Q: A serine in one of the target's loops offers the binder both its backbone and its hydroxyl for hydrogen bonding. What are the two proteins?

The target, a DUF3320 domain-containing protein from Candidatus Ornithospirochaeta: MAEKKEYKEAVLETIGATPEAIISGSLNDEIKSRMLAVIETEAPIKESLLFKRVINSLSLKKVGSRILPVFDSISSSLPVRITEDSDGERVFHKETEDDCYRPTPDSAVRYSYQIPEEEAAACLKAILEKHGKTMTKKELKKIFRDEMGYQKMGASVDNLFNAAAKHDGIKRTGNGRFTV

The starting design, a 70-residue minibinder: MKFKYKSIEEAEAALMRGEITPEEFDEFGDYISELGKPDGGYDSPEEGEDAYRRMHFMGLKRYRRAKAAQ

The predicted pose of the binder on its target:
């Protein structure tokens, strides 16, 4: 059964960089080191959040079309396990990691769309296992929202639930109920 | 590039067809994030940021993936 854990955000020393320095390749080793540090602390982590952590630590706001090729190349070569969520976004994992889920209702840490589908699915499985019975979608969704710490069921939380509910190990009965 | 496209989906389609450059696609993505949405407002900043990041960032990823497959 997946363990509920506290989310710990990586701490990176902020340095100044220019897009030109990144594009030239002069910062490749630094970027690689920072990506690995973020993964060590925050994995499993979605690609857009990993890149945001690293680019912000270089005093830049976002990874646009000029920088993305550099980040793509470096991240694809990392000695880590990489999976994809249903929307095609990559998820970076440590090579061995335990199943867990980490509620982050404070959007300053993570928005709901930044939570990997597998992590949300781990939460759903834990709920279903704890209750030991089938649940309606409405019941499961409400408990999921509460367990993840959200005050309301916004569109992004609903999207996360729907994607997670389709993951392996979560079964849907003929009358639309959920079980493990 | 302001007001050229009604949505990020239209801008991504134009990028895929080669009608705009990736840098022009960046400019449209930046405009959306600062001024609101060309096809209507979002209910919250979180929803707006989600749409921008999922569509702008992932739009670039889809573009690069498509070019690599050629």

A: That serine is target Ser65, and the binder's second and third helices form the starting interface. All structures and outcomes here are computed, not measured. Each trial is compared with the baseline, the best design so far.

Q: Does swapping binder glutamate 23 to glutamine give the target a stronger partner?

A: No, an equivalent one is predicted, so the baseline stays. Either side chain only grazes target Ser65 and Arg66, and the charge seems to matter little.

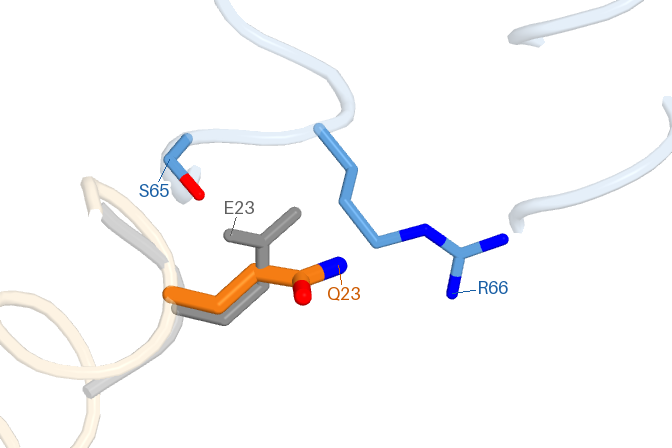
Glu23 to Gln near Ser65 and Arg66, with the old side chain gray, the new one orange and target residues blue. Here and below, any dashes link polar atoms that lie close in one sampled model; the description keeps to bonds found in a majority of the models.

Q: What do phenylalanine 57 to isoleucine and leucine 60 to valine together do to the strength of the complex?

A: They weaken it greatly in the prediction. In the third helix, Phe57 rests against target Glu47, Ser48, Phe51 and Leu68, and Leu60 against Gly64, Ser65 and Leu68. The variant cannot be placed reliably. Smaller, beta-branched residues may underfill this patch, but neither swap can be blamed alone.

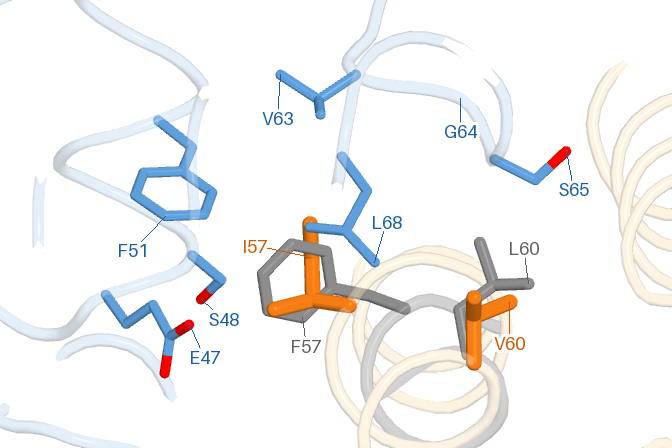
Phe57 to Ile and Leu60 to Val, beside target Phe51, Gly64 and Leu68.

Q: What's the verdict on aspartate 26 to glutamate?

A: Unfavourable, with weaker predicted binding. Asp26, in the second helix, packs against target Gly64 and Ser65 and hydrogen-bonds to the serine's backbone and side chain. Glutamate keeps those bonds and adds a salt bridge to target Lys62, but stops packing against Ser65. The extra length probably fits less snugly.

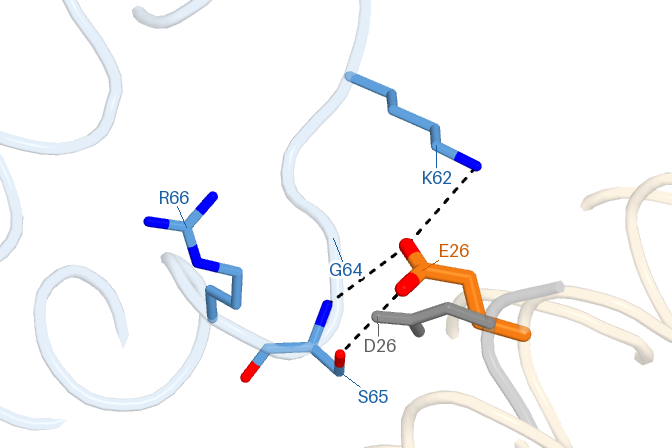
Asp26 to Glu, with target Lys62, Gly64 and Ser65.

Q: Should I expect leucine 60 to histidine to leave binding intact, or change it?

A: Expect a change for the worse. Histidine still meets target Ser65 and Leu68 but not Gly64, and binder Phe57 loses touch with Leu68. A small polar ring may suit this nonpolar spot poorly.

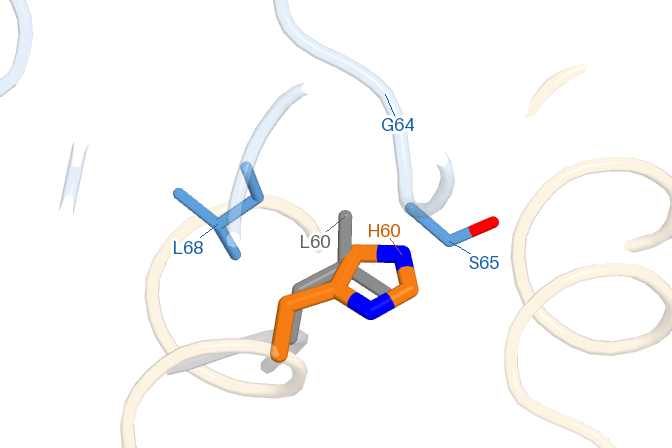
Leu60 to His, with target Gly64, Ser65 and Leu68.

Q: Do aspartate 26 to serine and lysine 61 to arginine make a stronger partner?

A: No, a weaker one is predicted. Ser26 gives up the hydrogen bonds to target Ser65, which binder Asp30 takes over as the pose moves. Arg61 keeps the salt bridges to target Glu47 and Asp72, but leaves Leu68 and lies against the positive Arg90. Either swap could be responsible.

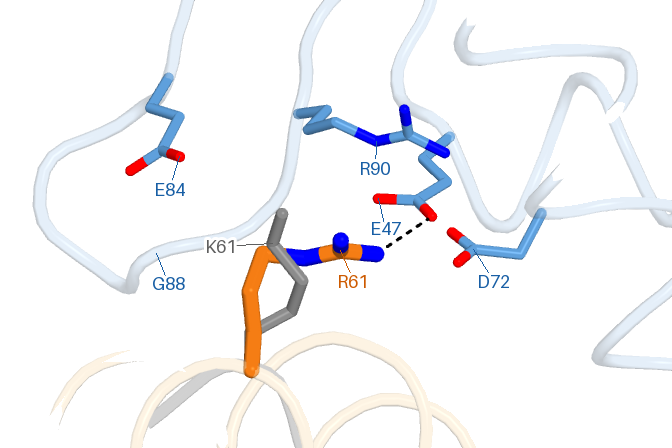
Lys61 to Arg near target Glu47, Asp72 and Arg90, with the old binder laid onto the new pose.

Q: What does aspartate 30 to glutamate do to the complex?

A: Nothing notable to its predicted strength. The salt bridge to target Lys62 dwindles to a glancing contact, suggesting that this pairing contributes little.

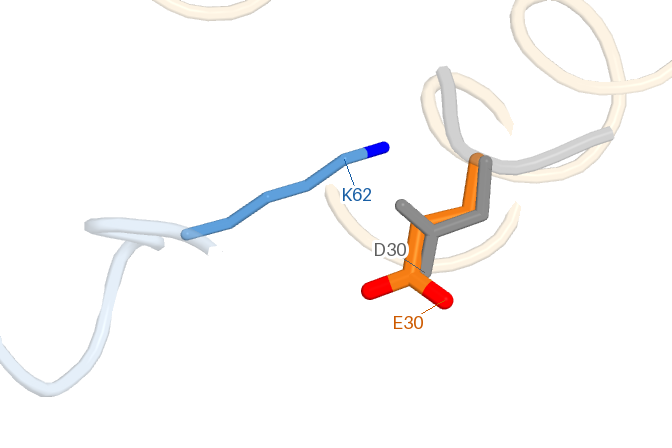
Asp30 to Glu, beside target Lys62.

Q: What's the verdict on leucine 60 to tyrosine?

A: Favourable: predicted binding improves, and this becomes the baseline. Tyrosine retains target Ser65 and Leu68 and, like histidine, loses Gly64, so local contacts don't explain the gain. The binder does reposition, with its Glu47 making a backbone hydrogen bond to target Tyr113 and its Asp50 bonding to Tyr113 and Gln114. The benefit may lie there.

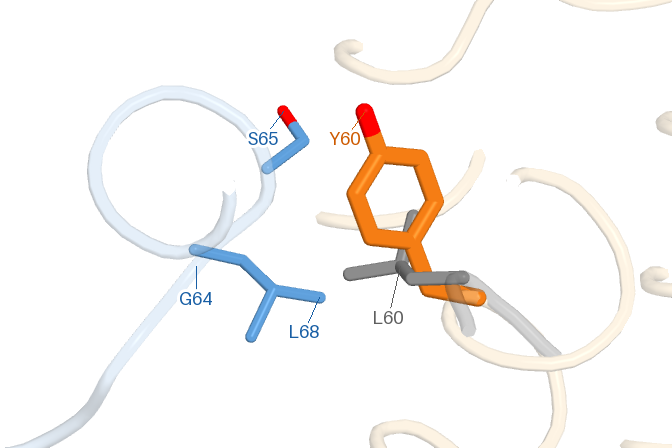
Leu60 to Tyr, with target Gly64, Ser65 and Leu68.

Q: Should I expect arginine 65 to lysine to change binding?

A: Expect it to stay intact, and the baseline with it. Binder Arg65 forms a salt bridge with target Glu84 and a hydrogen bond to the Gly88 backbone. Lysine merely brushes Glu84, so those links appear dispensable.

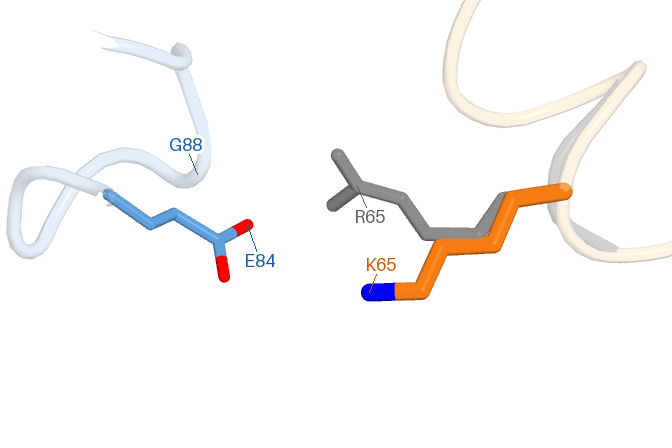
Arg65 to Lys, with target Glu84 and Gly88.

Q: Do aspartate 50 to tryptophan and tyrosine 60 to methionine give the target a stronger partner?

A: Yes, a stronger one is predicted, and both swaps enter the baseline. In the third helix, Trp50 trades a salt bridge to target Lys52 and hydrogen bonds to Tyr113 and Gln114 for packing against Lys52 and Tyr111. Flexible Met60 regains target Gly64 while keeping Ser65 and Leu68. This trial alone cannot divide the credit.

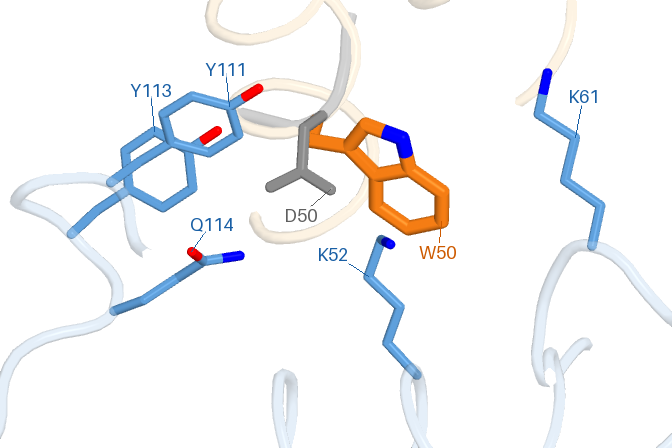
Asp50 to Trp, with target Lys52, Tyr111, Tyr113 and Gln114.

Q: What do glutamate 9 to proline and tryptophan 50 to aspartate do to the strength of the complex?

A: Nothing notable is predicted, and neither is kept. Position 9, in the first helix, has no lasting target contact either way. Asp50 recovers its polar links to target Lys52, Tyr113 and Gln114, plausibly offsetting the lost ring.

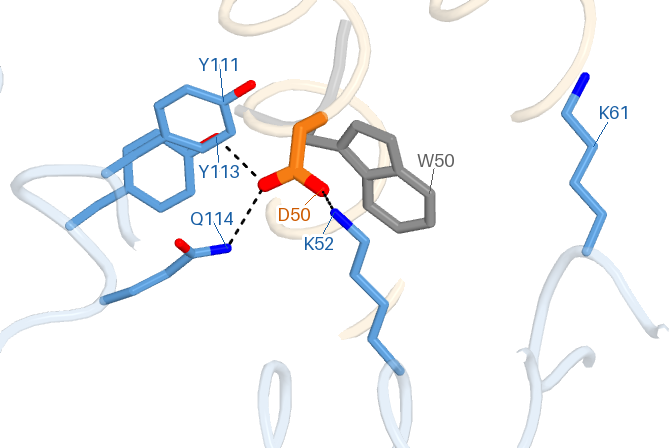
Trp50 to Asp, with target Lys52, Tyr111, Tyr113 and Gln114.

Q: What's the verdict on methionine 60 to leucine?

A: Neutral. Predicted binding is unchanged, and methionine stays. Both nonpolar chains cover target Gly64, Ser65 and Leu68, so with Trp50 present either seems adequate.

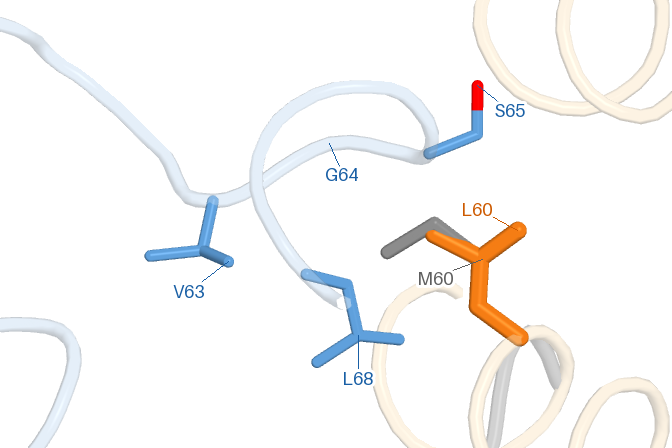
Met60 to Leu, with target Gly64, Ser65 and Leu68.

Q: Should I expect aspartate 26 to asparagine to leave binding intact?

A: Expect a large change for the worse. Asparagine touches target Ser65 but loses both hydrogen bonds and the Gly64 contact. The pose moves, and binder Asp30 abandons its salt bridge with Lys62 to bond with the serine. Since the size is similar, the carboxylate probably matters as a charged hydrogen-bond acceptor.

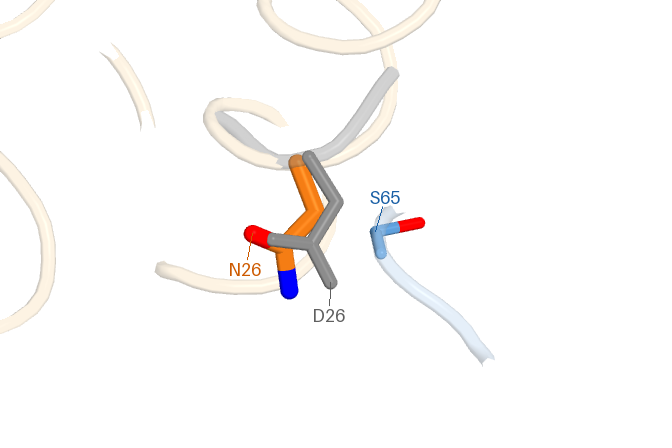
Asp26 to Asn beside target Ser65, with the old binder laid onto the new pose.

Q: Do aspartate 43 to tyrosine and arginine 54 to glutamine make a stronger partner?

A: No, a far weaker one is predicted. Asp43, in a binder loop, lies against target Gln151, while Arg54 forms salt bridges with target Asp87 and Glu89 and rests on Tyr113. Neither replacement holds a contact, and the binder shifts. Losing the salt bridges is a plausible cause, though the swaps aren't separated.

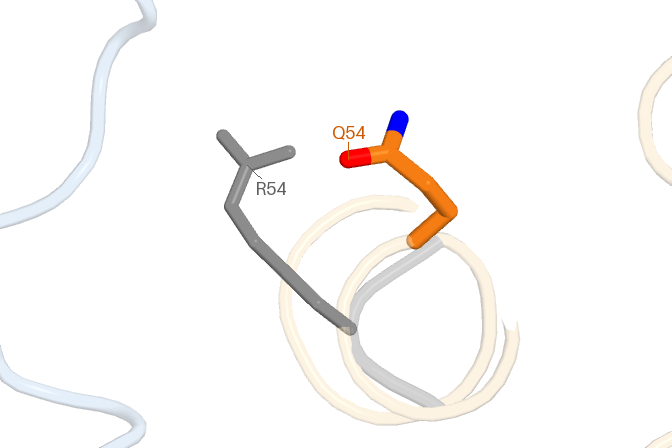
Arg54 to Gln, with the old binder laid onto the new pose and no target residue near enough to draw.

Q: What does tryptophan 50 to aspartate do by itself?

A: Nothing notable to predicted strength, so tryptophan stays. Aspartate again pairs with target Lys52 and hydrogen-bonds to Tyr113 and Gln114. With Met60 present the ring is optional, which suggests that methionine can account for the gain over the Tyr60 design.

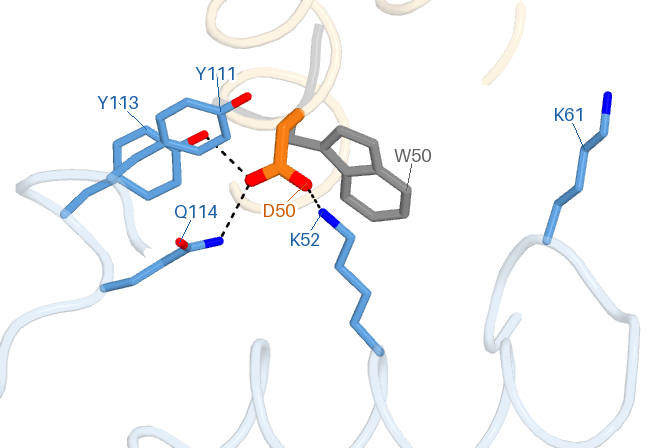
Trp50 to Asp, with target Lys52, Tyr111, Tyr113 and Gln114.

Q: What's the verdict on glutamate 23 to methionine?

A: Neutral, with predicted binding unchanged. Methionine settles against target Arg66, which glutamate only skims, but this peripheral contact earns it no place in the baseline.

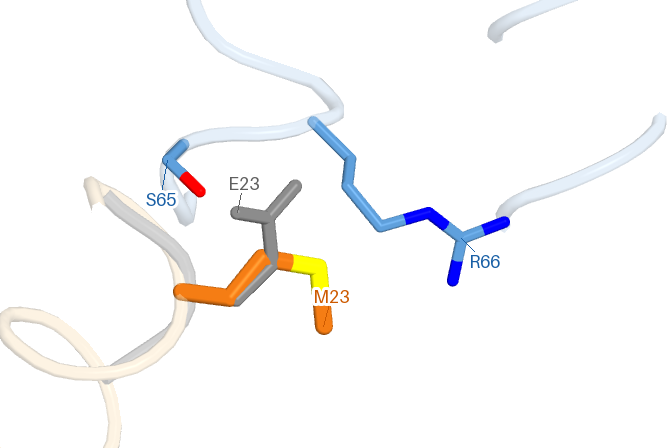
Glu23 to Met, near target Ser65 and Arg66.

Q: Should I expect arginine 53 to histidine and methionine 60 to phenylalanine to change binding?

A: Yes, expect it to become much worse. Arg53 lies against target Lys61 despite their like charges, whereas His53 meets target Glu89 and Tyr113. Phe60 keeps Ser65 and Leu68 but loses Gly64. The pose moves, breaking backbone hydrogen bonds from binder Tyr42 and Glu47 to target Lys152 and Tyr113. That may explain the drop, but neither swap is isolated.

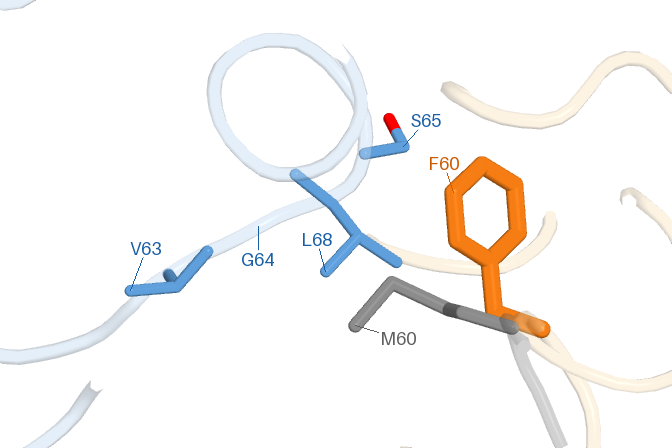
Met60 to Phe, with target Gly64, Ser65 and Leu68.

Q: Which design is best overall?

A: The one carrying aspartate 50 to tryptophan and leucine 60 to methionine. It has a confidently modelled interface and is predicted to bind far better than the start.

Its sequence: MKFKYKSIEEAEAALMRGEITPEEFDEFGDYISELGKPDGGYDSPEEGEWAYRRMHFMGMKRYRRAKAAQ

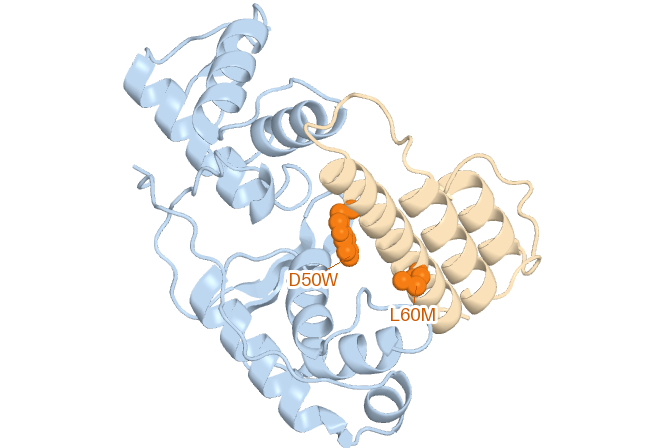
The final complex, target pale blue and binder pale orange, with side chains that differ from the start as orange spheres.

Q: What does this target want from a binder?

A: The predictions favor a short carboxylate at binder position 26, bonded to target Ser65, and nonpolar cover around target Leu68 from Phe57 and Met60. Position 50 takes tryptophan or aspartate when methionine is at 60, and position 60 takes leucine when tryptophan is at 50. The starting combination of aspartate and leucine fares much worse.

They also favor keeping Arg54 facing target Asp87 and Glu89, and Lys61 facing target Glu47 and Asp72, although these residues, like Phe57 and Arg53, are changed only in paired swaps. Binder positions 23, 30 and 65 tolerate the replacements tried. The predictions argue against lengthening or neutralizing Asp26, placing histidine at 60, or shrinking residues 57 and 60 together.